Antibody variants against the PRC barrel domain of RimM

The starting design was an antibody Fv that sat with loops from both chains against the PRC barrel domain of Rhodococcus jostii ribosome maturation factor RimM.

Target: PDEFYDHELEGLSVRLADGTEVGTVIEVLHSAAGELLSIRRAGDQSGELLVPFVAAIVTSVSVADGVALIDPPEGL

Starting design: VH: EVQLVQSGAEVKKPGSSVKVSCKASGGNFRSFAISWVRQAPGQGLEWMGGIFIAFGLPNYAQKFQGRVTITADESTSTAYMELSSLRSEDTAVYYCARGYFYEFSLFLSWGQGTLVTVSS VL: NFMLTQPHSVSESPGKTVTISCTRSSGSTRPLDAYWYQQRPGSAPTTVIYRNNERPSGVPDRFSGSIDSSSNSASLTISGLKTEDEADYYCQSFDVYHMEAVFGGGTKLTVL

Computed backbone of the complex, before any changes:
């Protein structure tokens, strides 16, 4: 996977490939099984989404544009 | 609607292994996270582990690390749980449960359960 | 790992309201994210609340969930109790540090 510092990922707008807003990265969680992005959902919804930070799901990251794209197997 | 159908009941001797299957119909199997949850007679629910189908990589509860193996076969839309070195305490109903890959805690669909009896 | 503690049993009369608590063992600053399951005798569990307060399609609106951050707890509230609500209820949350789902011990609801 790409090498990013946590602070580079925090604050990114998370979107689907079609541009649909999913939410904002609020934290990068580090576990023995890998990294997860904790995402505050768009629209003031409760709870958090925990998205594995792997290329199969997080298909692009642009720190310059402030955007991460995800391609989930099933819609959010 | 996603349906999960599990393999039938099993009677096993201590020291042996059991492999329970969970066949999914409906939905997109690659989008699933499949968890295995057991329930001993008169007891509560106990999470054993799970697998993100798209990753092919399982996570196991610490208690079962080293004894449980969770796998999936995308061509048959079937997940498997194998528990080795069986003891009488492993007598339980074993459920598979399905959620989304991005929300590991969510169990939206449950299989019917598979009774595994471990007796000498 | 943290633990989730539920009362062993609760009882209440038809038509009344019951609340089942679920308390997380740590004072963690991580928001509690709770899920609730109903299990009738001899049956597989079914989901009644997810993401603290969301109901799956088909679950009556008399089922509701809530979080109390100050007490590090979640609650399942069932109003207008019916005899069909008699079941075991489990709360569940996720331990991100160990990548494990954690269930509470379960609460038997008796509708008298």

All structures and outcomes here were computed by a prediction model, and real binding may differ. Heavy and light chain residues carry H: and L:, target residues have no prefix, and numbering is sequential along each chain.

The heavy chain covered a largely nonpolar patch, with H:F55 on P52 and V54, and H:F101 on I57, P72 and P73. The light chain laid hydrophobic side chains over L29, L36 and L50, while L:R30 formed salt bridges with E27 and E48. Each trial was compared with the reference, the best design up to that point.

1. With H:F52M+L:P31E+L:Y97S, predicted association with the target improved. In CDR-H2, H:F52 had only grazed P52, whereas methionine settled against both L36 and P52, perhaps because a flexible chain fitted where a ring could not. Neither light chain position held a steady contact before or after, but the credit could not be divided. All three mutations were kept.

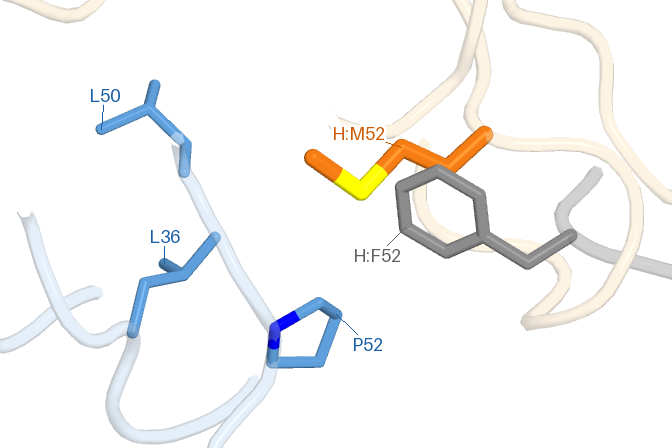
H:F52M beside L36, L50 and P52, with the old side chain gray, the new one orange and target residues blue. Throughout, dashed lines are the polar contacts of just the one model drawn; a bond that most other predictions lack is treated as absent in the text.

2. For H:F55Y, the prediction was that binding stayed flat. Phenylalanine had rested on P52 and I57, and tyrosine kept only I57. Elsewhere H:M52 reached L50 while H:E103 lost a salt bridge to R41, so gains and losses may have cancelled. The reference stood.

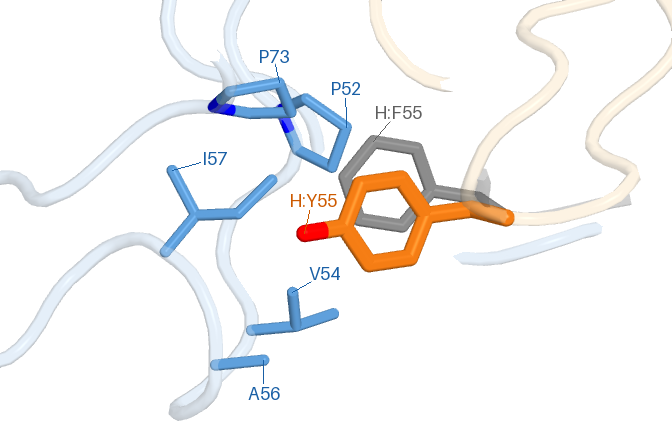
H:F55Y among P52, V54, I57 and P73.

3. In the H:F55Y+H:L57I+L:M99I variant, modelled recognition of the target was better. This time the tyrosine hydrogen-bonded to the A33 backbone and lay against P52 and V54. H:I57 stayed on A33, and L:I99 kept L29 and L36 but let go of L50. Since H:F55Y alone had been neutral, the gain probably needed one or both isoleucines, whose branched side chains may have steadied the packing. This became the reference.

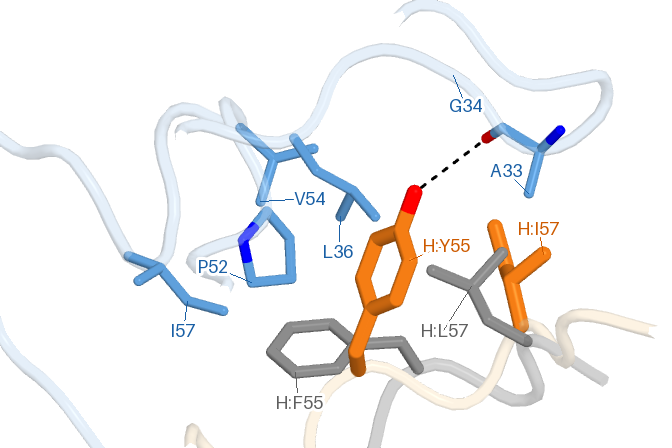
H:F55Y+H:L57I near target residues A33, P52, V54 and I57.

4. Per the model, binding after H:I53V moved slightly upward. Neither side chain touched the target consistently, so the contacts did not explain the change. The valine was carried forward.

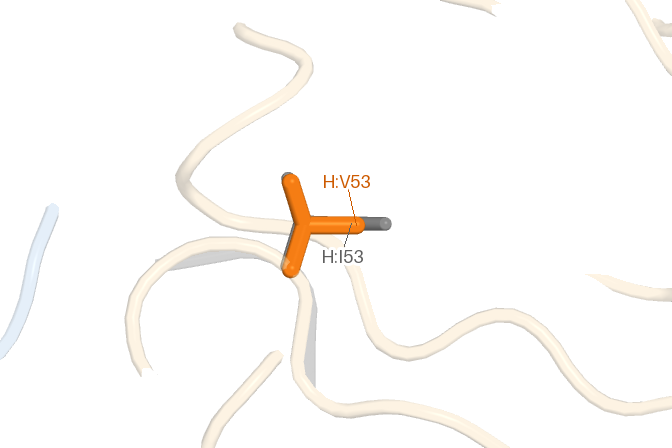
H:I53V, with no target residue close enough to draw.

5. With L:R51D, computed association deteriorated. This CDR-L2 arginine had sat near the like-charged R41, but had also leaned on S46. The shorter aspartate hardly reached S46, and neighbouring L:N52 lost its hydrogen bond there. Holding that loop apparently mattered more than relieving the repulsion, and the arginine stayed.

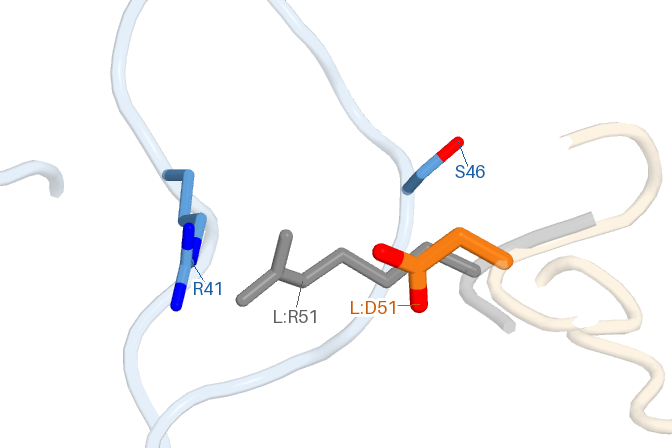
L:R51D beside R41 and S46.

6. The call for H:F104I was no real change in predicted binding. The CDR-H3 ring had pressed on L50, which isoleucine only brushed. H:Y102 picked up V51, P52 and I57, possibly compensating. The mutation was not kept.

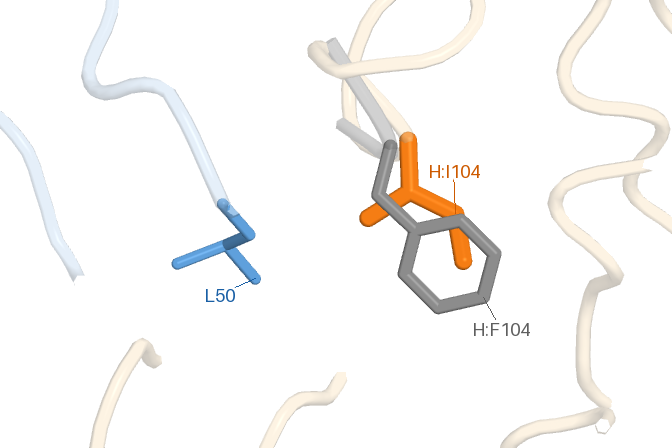
H:F104I next to L50.

7. In the H:E103L+L:D33N variant, predicted recognition was far poorer. H:E103 had paired with R41 and lain against L49, and leucine did neither. L:D33 had hydrogen-bonded to the G47 backbone, whereas asparagine merely rested there. Removing two carboxylates near a basic part of the target was a plausible cause, though neither was tested alone. Both mutations were dropped.

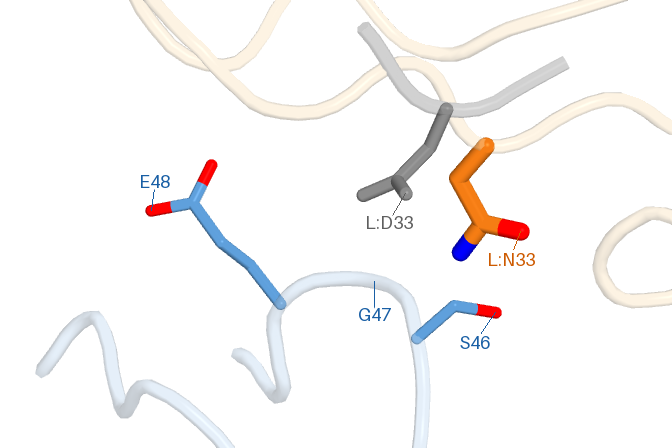
L:D33N beside S46, G47 and E48.

8. After H:Y55F+L:F94A, modelled binding edged upward from the reference. Without the hydroxyl, H:F55 gave up the A33 hydrogen bond but spread from P52 onto V54, A56, I57 and P73. L:A94 lost the contact its ring had made with L50. The broader nonpolar packing may have outweighed those losses, and the pair was adopted.

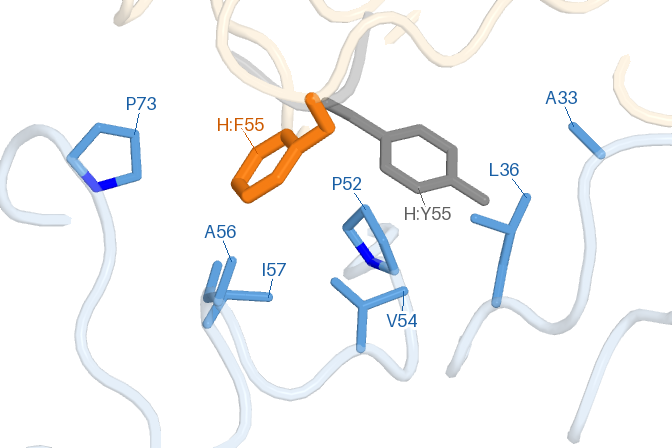
H:Y55F among A33, P52, V54, A56, I57 and P73.

9. With L:D33N+L:R51Y, predicted association deteriorated sharply. Tyrosine lay against R41 as arginine had, without the like charge, and L:N33 settled on G47, which aspartate had only skimmed in this reference. These local changes did not explain so large a fall, although farther away H:F55 lost I57 and P73. L:D33N had now featured in two large losses, making it a suspect without isolating it. The reference was unchanged.

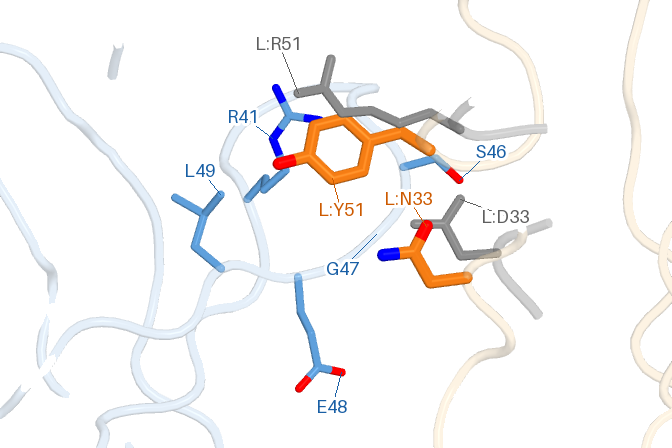
L:D33N+L:R51Y near R41, S46 and G47.

10. For H:F101L, the model's call was that binding went up. The ring had touched P52, I57, P72 and P73, while leucine touched only E74. In CDR-H1, however, H:N28 gained a hydrogen bond and H:R30 a salt bridge to E74, replacing the contacts of H:S31. The smaller side chain may have allowed this rearrangement, which came with the loss of the bridge between H:E103 and R41. The leucine joined the reference.

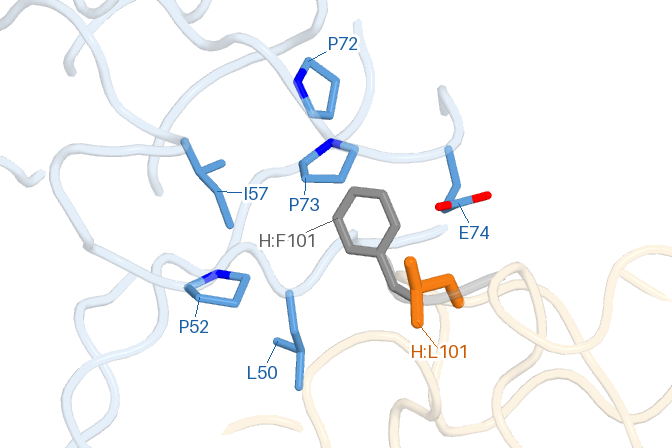
H:F101L among P52, I57, P72, P73 and E74.

11. In the H:S31Y+L:R30G+L:V96I variant, computed recognition was much poorer. H:Y31 lay on E74 and G75, and L:I96 on E48, where their predecessors had made only glancing contact. But glycine erased the salt bridges from L:R30 to E27 and E48 and its hydrogen bond to S38, while H:N28 and H:R30 released E74. The added packing probably could not repay those polar losses, and the set was discarded.

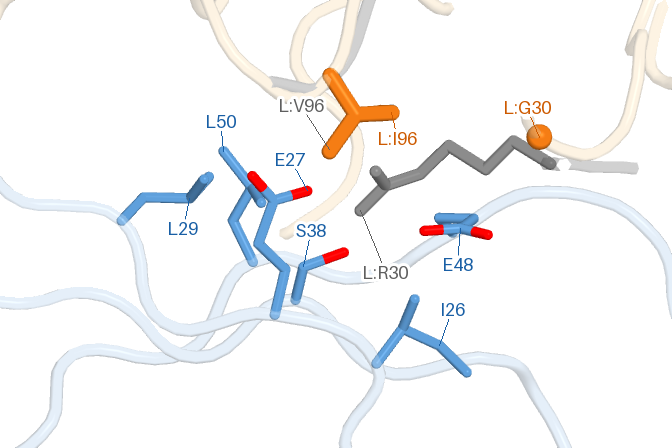
L:R30G+L:V96I near E27, L29, S38 and E48.

12. Per the model, binding after H:F55Y+L:V96I moved slightly downward. Tyrosine kept P52 and I57 but traded P73 for a hydrogen bond to E74, and L:I96 again met E48 more fully than valine had. H:N28 lost its own bond to E74, so the hydroxyl may have competed for an acid that was already engaged. Neither mutation was retained.

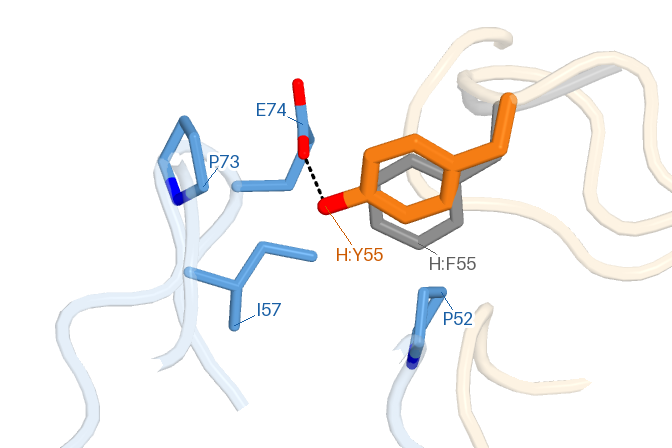
H:F55Y beside P52, I57, P73 and E74.

13. With L:I99A, predicted association held. Isoleucine had rested on L29, which alanine scarcely reached. Either that contact contributed little or new ones, including a backbone hydrogen bond from L:E31 to R40, made up for it. The reference kept isoleucine.

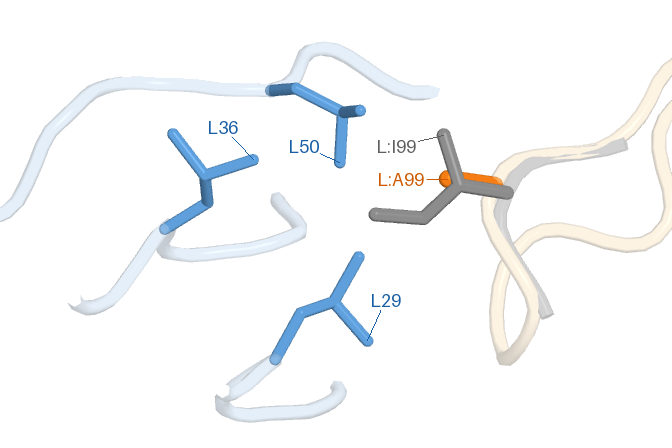
L:I99A near L29, L36 and L50.

14. The call for H:Y102V+H:E103Q+L:N52K was that predicted binding fell steeply. H:Y102 had spanned L49, V51, P72 and L76 and hydrogen-bonded to the P73 backbone. Valine preserved the main-chain bond with L50 but covered only V51 and P73. H:Q103 sat closer against L49 than glutamate had, while lysine lost the bond from L:N52 to S46. The whole Fv shifted and CDR-H1 lost its hold on E74, suggesting that one or more of the replaced residues had helped set its position. None was carried forward.

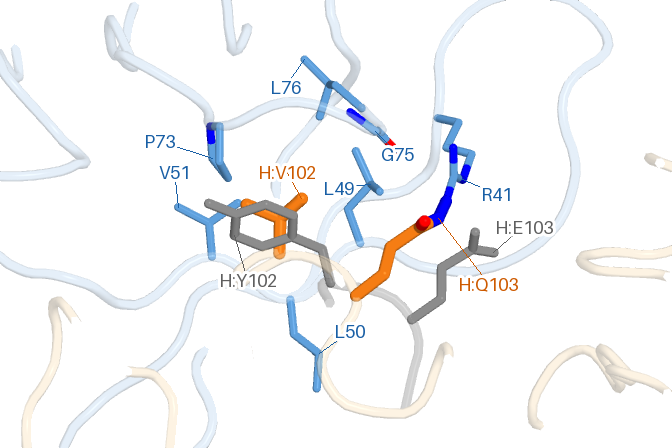
H:Y102V+H:E103Q among L49, L50, V51, P73 and L76.

The best design was the one from trial 10, predicted to bind far better than the start and modelled with a confident interface. It carried H:F52M+H:I53V+H:L57I+H:F101L+L:P31E+L:F94A+L:Y97S+L:M99I.

Final design: VH: EVQLVQSGAEVKKPGSSVKVSCKASGGNFRSFAISWVRQAPGQGLEWMGGIMVAFGIPNYAQKFQGRVTITADESTSTAYMELSSLRSEDTAVYYCARGYLYEFSLFLSWGQGTLVTVSS VL: NFMLTQPHSVSESPGKTVTISCTRSSGSTRELDAYWYQQRPGSAPTTVIYRNNERPSGVPDRFSGSIDSSSNSASLTISGLKTEDEADYYCQSADVSHIEAVFGGGTKLTVL

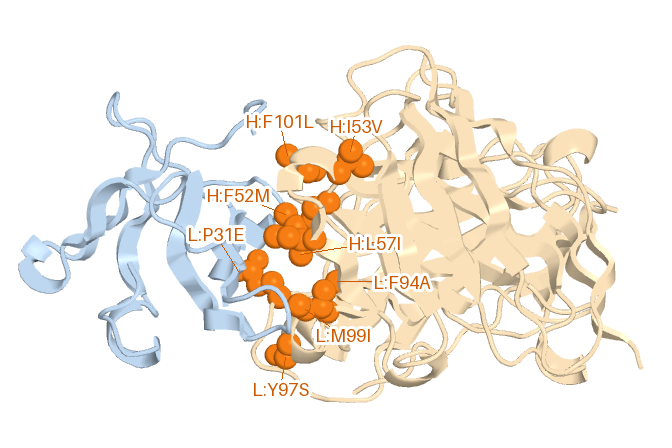
The final complex, with the target pale blue, the binder pale orange and side chains that differ from the start as orange spheres.

The predictions favored a nonpolar centre with polar anchors around it. At the centre, H:M52, H:F55 and H:I57 gathered on P52, and the large aromatic H:Y102 lay along the L50 strand. Leucine was preferred to phenylalanine at H:101, while H:104 and L:99 tolerated smaller hydrophobic residues and a hydroxyl at H:55 brought no consistent benefit.

At the rim, the favored design matched the target's charges, with L:R30 on E27 and E48, H:R30 on E74, and L:E31 and L:D33 on R40. The clearest single change to avoid was aspartate at L:51, despite the nearby R41. The predictions also argued against giving up L:R30, L:D33, L:N52, H:Y102 or H:E103, although each was replaced only alongside other mutations.